A binder at this site on amphibian 5-hydroxyisourate hydrolase faced a mixed chemical problem. The target's strands and loops set nonpolar side chains beside histidines, serines and arginines, so covering the greasy patches also meant accommodating groups that would otherwise bond with water.

Target sequence: MSIGHQQLIQQHLQGTTESNQGMSEGSVNQLTTHVLNIAEGIPAKGLTMTLLRHDSTQGKWVQMSRSVTNEDGRCPGLLRGEALCAGTYQLRFDTGDYWKQMHKETFYPYVEIVFTITDLKQKYHVPLLLSPFSYTTYRGS

Starting minibinder, 78 residues: SLAKTLRILMRILEDYYDHSYGNLSEREKEYLRRLMELVRQGKLEELIELAREAAEEVPEDPFFQAFLQAAEAIAAAQ

On binder helix 1, I8 lay against target L36 and G41, and I12 against target L36 and L129. Binder D15 made polar contacts with target H34 and R74, while binder Y16, H19 and S20 met target G140, H125 and S141, respectively. On binder helix 4, F63 and A66 rested on target Y138, and I74 on target I38.

All structures here, and all gains, losses and ties, were computed rather than measured. Each candidate was made from the best design so far, called the parent, and its edits were carried forward only if it improved on that parent.

## Candidate 1: position 23

With N to L at position 23, the predicted interaction lost strength against the parent. Binder N23, in a loop, had only grazed target S141, yet the leucine variant could not be placed reliably on the target. So faint a contact did not explain the loss.

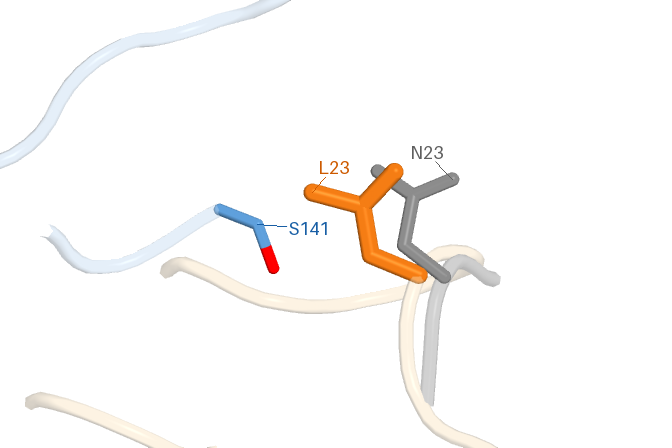
N to L at position 23, laid onto the parent's pose near target S141, with the old side chain gray, the new one orange and the target blue. Throughout, dashed lines are the polar contacts of just the one model drawn; a bond that most other predictions lack is treated as absent in the text.

## Candidate 2: positions 12 and 73

The variant combining I to T at position 12 with A to E at position 73 was predicted to perform worse than the parent. Binder I12 had rested on target L36 and L129, and binder A73 had brushed target I38. No dependable pose remained. Both edits brought polarity to nonpolar neighbours, so either could have been responsible.

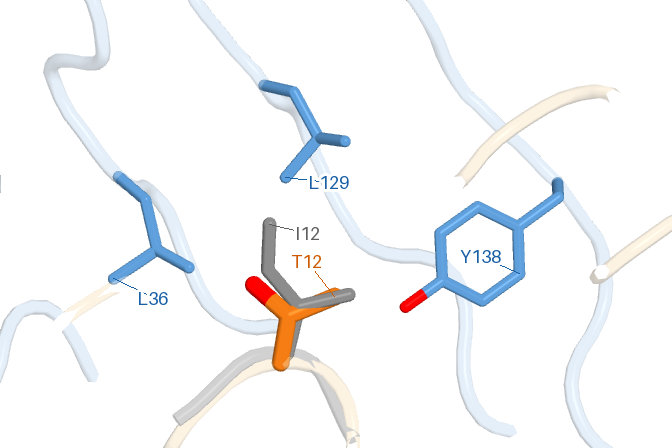
I to T at position 12, laid onto the parent's pose beside target L36, L129 and Y138.

## Candidate 3: position 74

After I to V at position 74, the modelled complex held together as tightly as the parent's. Valine kept the contact between helix 4 and target I38 despite being a carbon smaller, which suggested some tolerance in size. The parent kept its isoleucine.

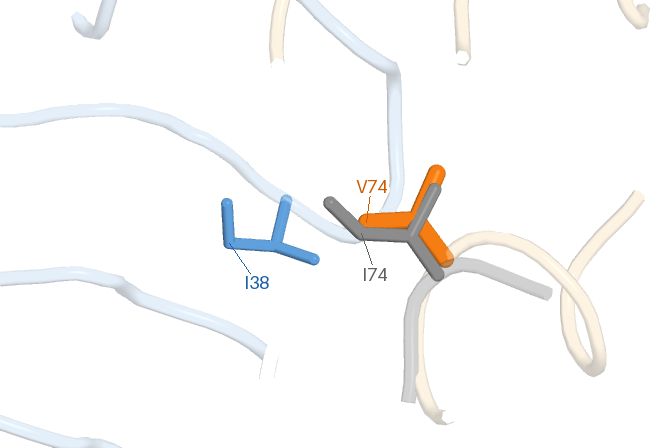
I to V at position 74, with target I38.

## Candidate 4: position 15

The edit D to P at position 15 destabilized the predicted complex. Binder D15 had hydrogen-bonded to target H34 and formed a salt bridge with target R74, and the variant found no convincing placement. Proline removed the carboxylate and, lacking a backbone NH, may also have disturbed helix 1.

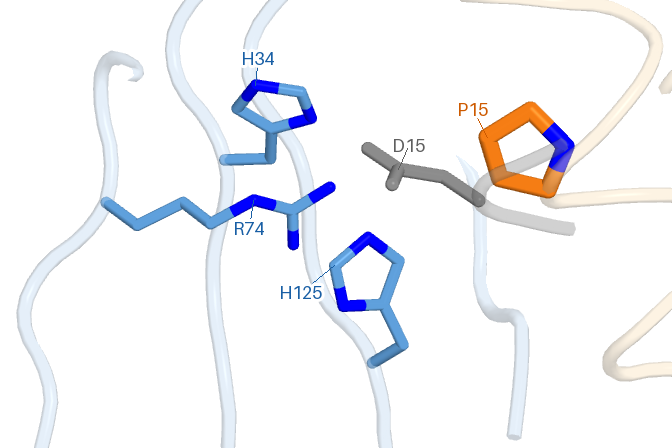
D to P at position 15, with target H34, R74 and H125.

## Candidate 5: position 12

As a result of I to W at position 12, predicted affinity was lost. Isoleucine had fitted against target L36 and L129, whereas tryptophan left the binder's position uncertain. Nonpolar character alone was apparently insufficient, and the broad indole ring may have been too bulky.

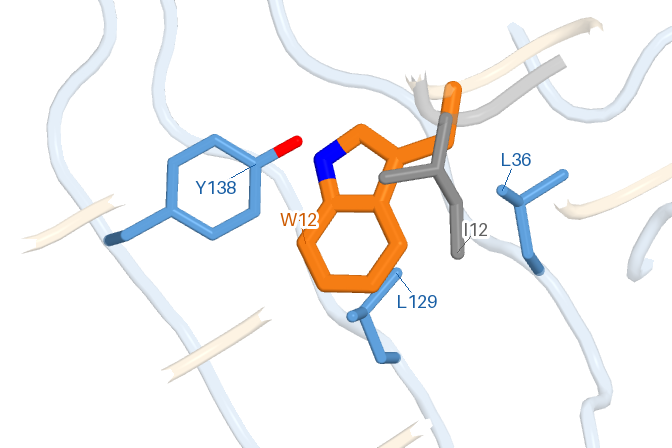
I to W at position 12, overlaid on the parent's pose with target L36, L129 and Y138.

## Candidate 6: position 69

With Q to L at position 69, the computed interaction kept the parent's strength. Binder Q69, on helix 4, had skimmed target T136, while leucine found no lasting partner. The pose shifted: binder M10 met target Q6, binder E14 met target I9, and binder D15 hydrogen-bonded to target H125, but binder Y16 left target G140. The rearrangement brought no net benefit, and the edit was dropped.

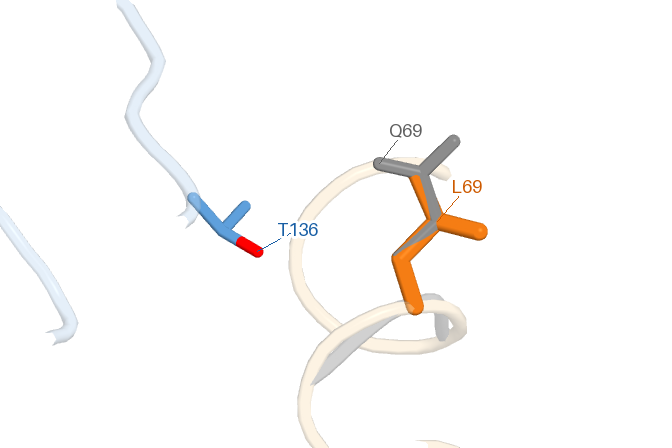
Q to L at position 69 near target T136, with the parent laid onto the new pose.

## Candidate 7: positions 21 and 23

The variant with Y to F at position 21 and N to F at position 23 performed worse than the parent in the prediction. In the binder's loop, Y21 had made no consistent contact and N23 had only just reached target S141. These contacts did not account for the variant's lack of a reliable pose, although the result echoed the earlier nonpolar replacement of N23.

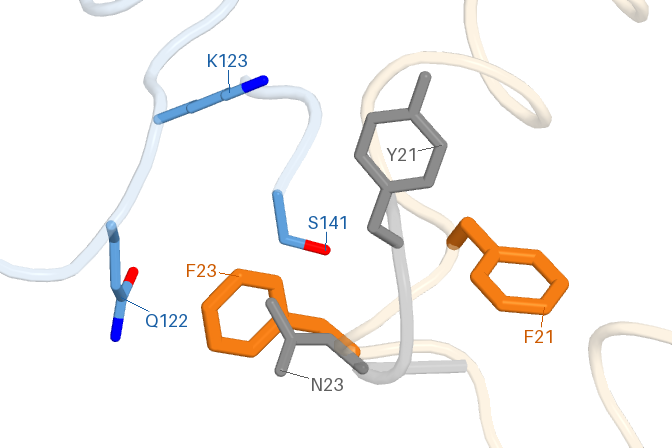
Y to F at position 21 and N to F at position 23, laid onto the parent's pose with target Q122, K123 and S141.

## Candidate 8: position 73

After A to Q at position 73, the variant was predicted to bind more tightly than the parent. Alanine had scarcely reached target I38 from helix 4. Glutamine lay against that residue and hydrogen-bonded to target S131, its methylenes and amide tip plausibly suiting this boundary between nonpolar and polar surface. This candidate became the parent.

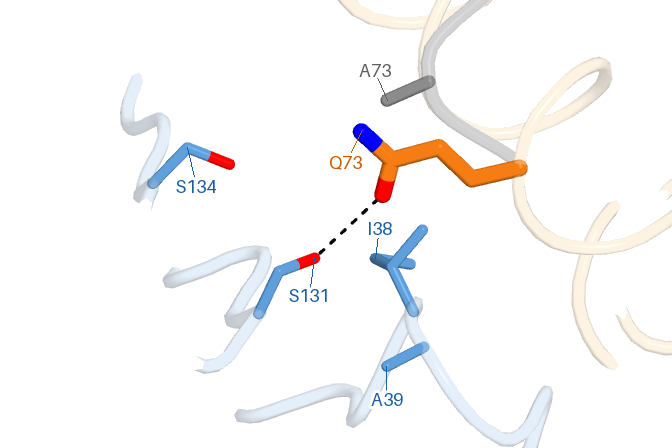
A to Q at position 73, with target I38, A39, S131 and S134.

## Candidate 9: position 15

The edit D to E at position 15 destabilized the modelled complex. Aspartate had engaged target H34 and R74, but the glutamate variant had no trustworthy pose. Since the charge was unchanged, side-chain length seemed to matter here.

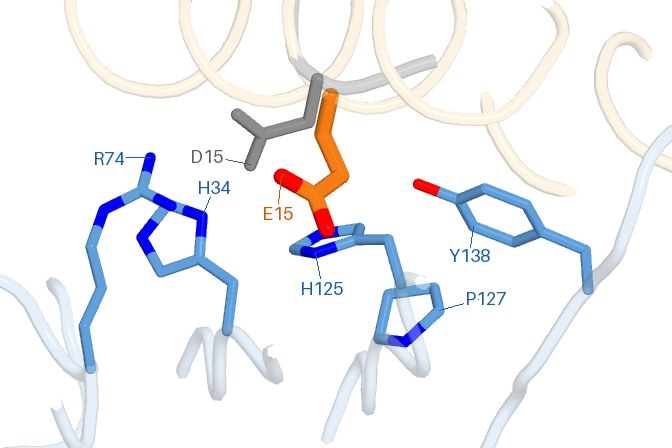
D to E at position 15, laid onto the parent's pose with target H34, R74, H125, P127 and Y138.

## Candidate 10: position 73

Changing Q to N at position 73 cost predicted affinity. The shorter amide gave up target I38 and S131 and hydrogen-bonded to target S134 instead. As the pose shifted, binder I8 reached target I38 and binder D15 bonded to target H125, while binder I12 lost target L36. An amide apparently needed glutamine's reach to serve this position well.

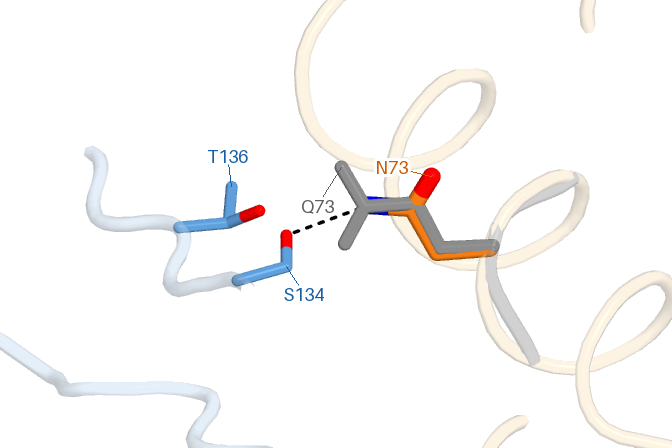
Q to N at position 73 near target S134 and T136, with the parent laid onto the new pose.

## Candidate 11: position 11

With R to I at position 11, the predicted interaction gained strength over the parent. Binder R11, on helix 1, had leaned on target H34 and formed a salt bridge with target D72. Isoleucine settled against target L36 instead. Covering that leucine may have been worth more than an ion pair that required a flexible arginine to shed water and hold still. The edit joined Q73 in the new parent.

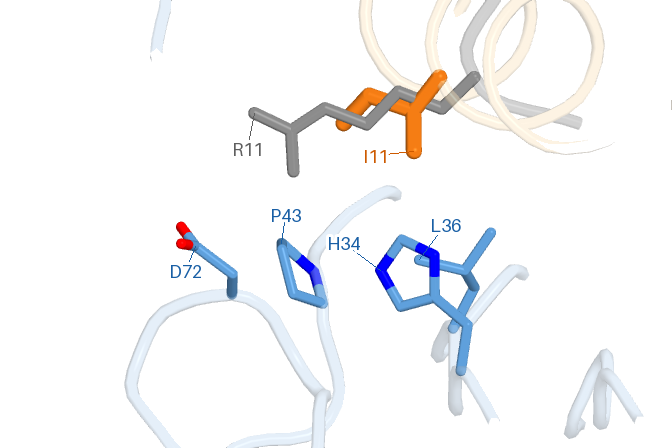
R to I at position 11, with target H34, L36, P43 and D72.

## Candidate 12: positions 19 and 23

The variant carrying H to V at position 19 and N to K at position 23 was computed to perform worse than the parent. Valine preserved the contact with target H125, but lysine brought a positive charge close to target R139, and binder D15 lost its packing against target H34. Charge repulsion was a plausible cause, though neither edit was tested alone.

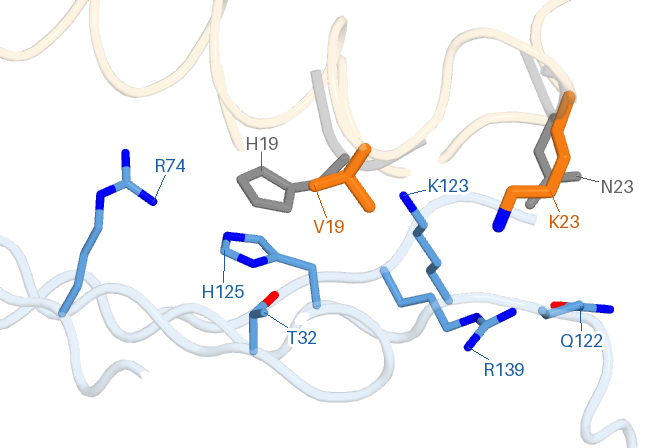
H to V at position 19 and N to K at position 23, with target residues including R74, H125 and R139.

## Candidate 13: positions 8 and 74

With I to M at position 8 and I to M at position 74, the variant was predicted to bind far more tightly than the parent. The methionines kept the same partners: target L36, G41 and I42 for binder M8, and target I38 for binder M74. Elsewhere, binder K4 came to rest on target G41, and binder I12 left target L36. Flexible, unbranched side chains may have moulded better to these surfaces, but this comparison could not divide the credit. Both edits were carried forward.

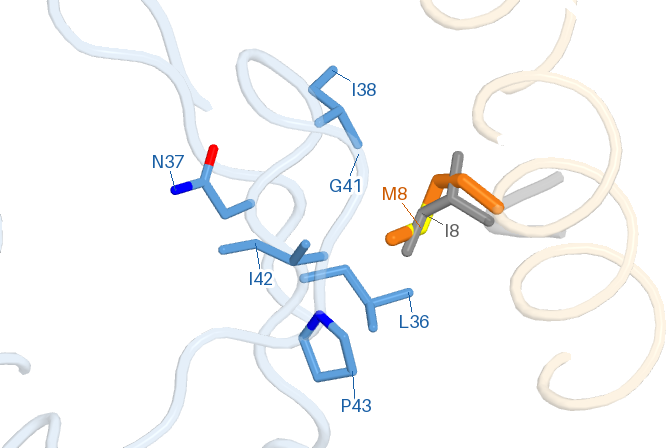
I to M at position 8, with target residues including L36, G41 and I42.

## Candidate 14: positions 4 and 60

Together, K to L at position 4 and E to L at position 60 left the complex's predicted stability unchanged. Binder K4 had hydrogen-bonded to the backbone of target E40 and lain against target G41, whereas leucine merely brushed both. Binder loop position 60 lost its faint contact with target S141. These contacts seemed dispensable, unless the edits offset each other, and neither edit was kept.

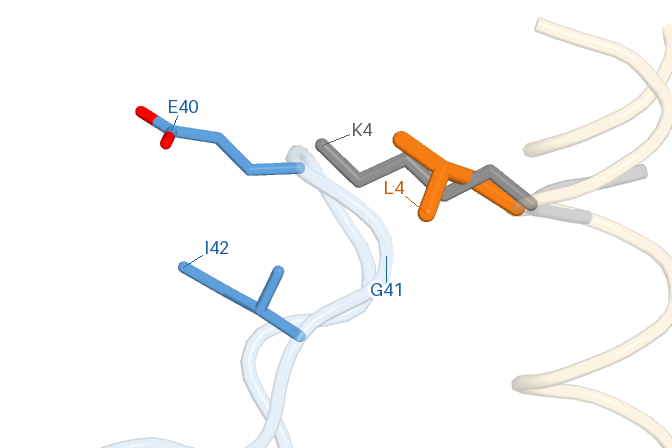
K to L at position 4, with target E40, G41 and I42.

## Candidate 15: position 15

As a result of D to L at position 15, a great deal of predicted affinity was lost. In this parent, binder D15 nestled against target H34 and H125, hydrogen-bonded to both, and paired with target R74. The leucine variant had no credible pose. Leucine's similar branching probably could not compensate for leaving those polar groups without a partner.

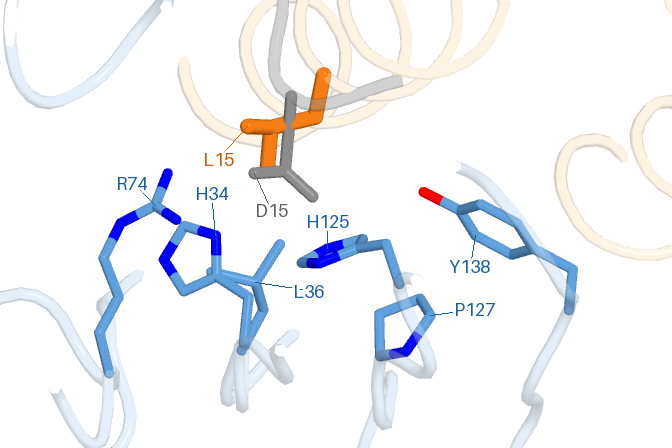
D to L at position 15, with target residues including H34, R74 and H125.

## Candidate 16: position 60

With E to G at position 60, the modelled interaction matched the parent's strength. Glycine, like glutamate, only grazed target S141, suggesting that this loop side chain contributed little. The parent stayed as it was.

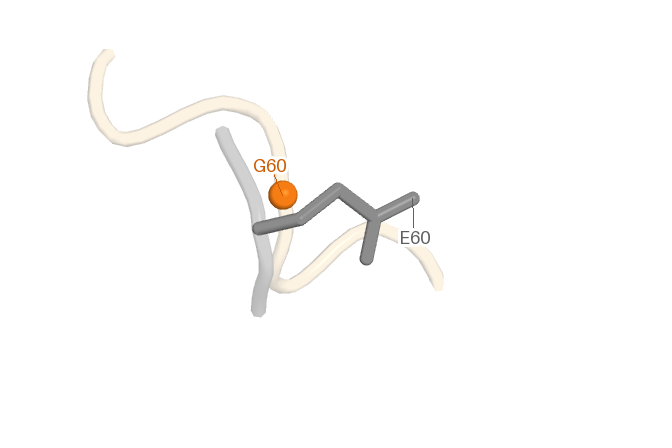
E to G at position 60, with no target residue near enough to draw.

## Candidate 17: position 8

The variant with M to I at position 8 was predicted to perform worse than the parent. Isoleucine still met target L36, G41 and I42, and binder I12 regained target L36, but binder K4 lost its hydrogen bond to the backbone of target E40. Because binder M74 remained, this comparison isolated a benefit from M8, perhaps a better fit than the stiffer, beta-branched isoleucine allowed.

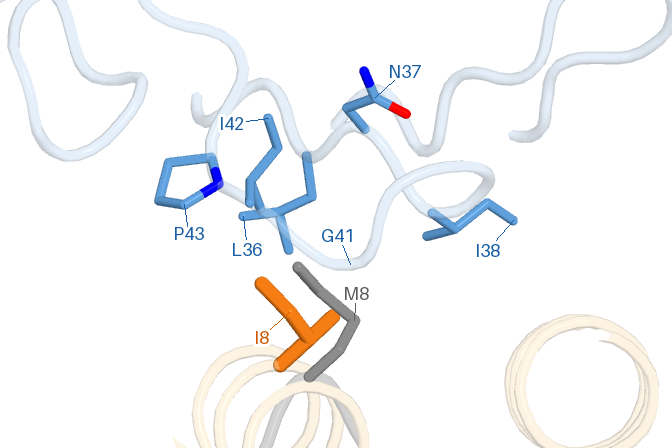
M to I at position 8, with target residues including L36, G41 and I42.

## Candidate 18: position 15

The edit D to E at position 15, made on this later parent, destabilized the predicted complex. Glutamate retained the hydrogen bonds and packing with target H34 and H125 and the salt bridge with target R74, and binder I12 regained target L36. The contacts therefore did not explain the loss, though fitting an extra methylene may have introduced strain.

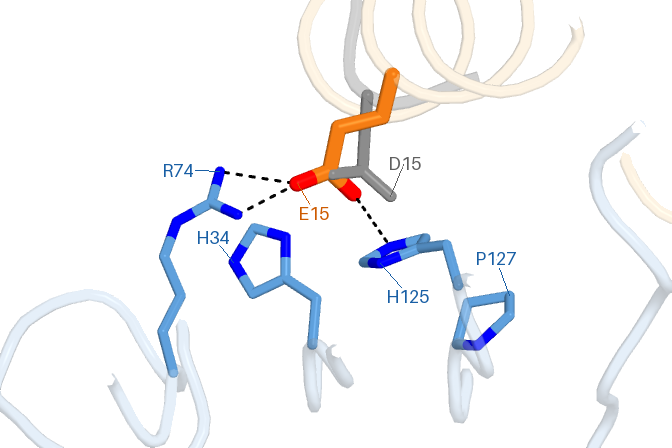
D to E at position 15, with target H34, R74, H125 and P127.

## What the predictions favored

Candidate 13 was the best design overall, with far stronger predicted binding than the start. It carried I to M at position 8, R to I at position 11, A to Q at position 73 and I to M at position 74.

Final sequence: SLAKTLRMLMIILEDYYDHSYGNLSEREKEYLRRLMELVRQGKLEELIELAREAAEEVPEDPFFQAFLQAAEQMAAAQ

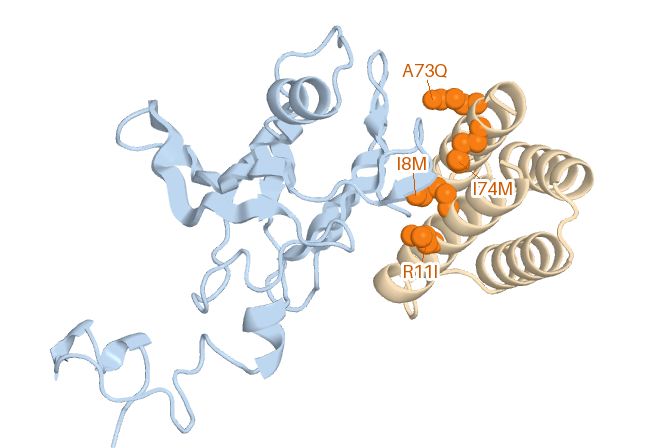
The final complex, with the target pale blue, the binder pale orange and the side chains that differ from the start as orange spheres.

On binder helix 1, the predictions favored nonpolar side chains of moderate size: methionine at position 8 against target L36, G41 and I42, isoleucine at 11 against target L36, and isoleucine at 12 against target L129. Beside them, position 15 called for aspartate, whose short, charged side chain engaged target H34, H125 and R74.

On binder helix 4, they favored glutamine at position 73, long enough to span target I38 and S131, and a nonpolar residue at 74, where methionine's own contribution was never isolated. Binder Y16, F63 and A66 covered target Y138, but no alternatives were tried there.

The choices to avoid, by these predictions, were glutamate, leucine or proline at binder position 15, tryptophan at 12, asparagine at 73 and leucine at 23. Paired edits also cast doubt on a polar residue at 12 and a positive charge near target R139, while the edits at binder positions 4, 60 and 69 offered no predicted gain.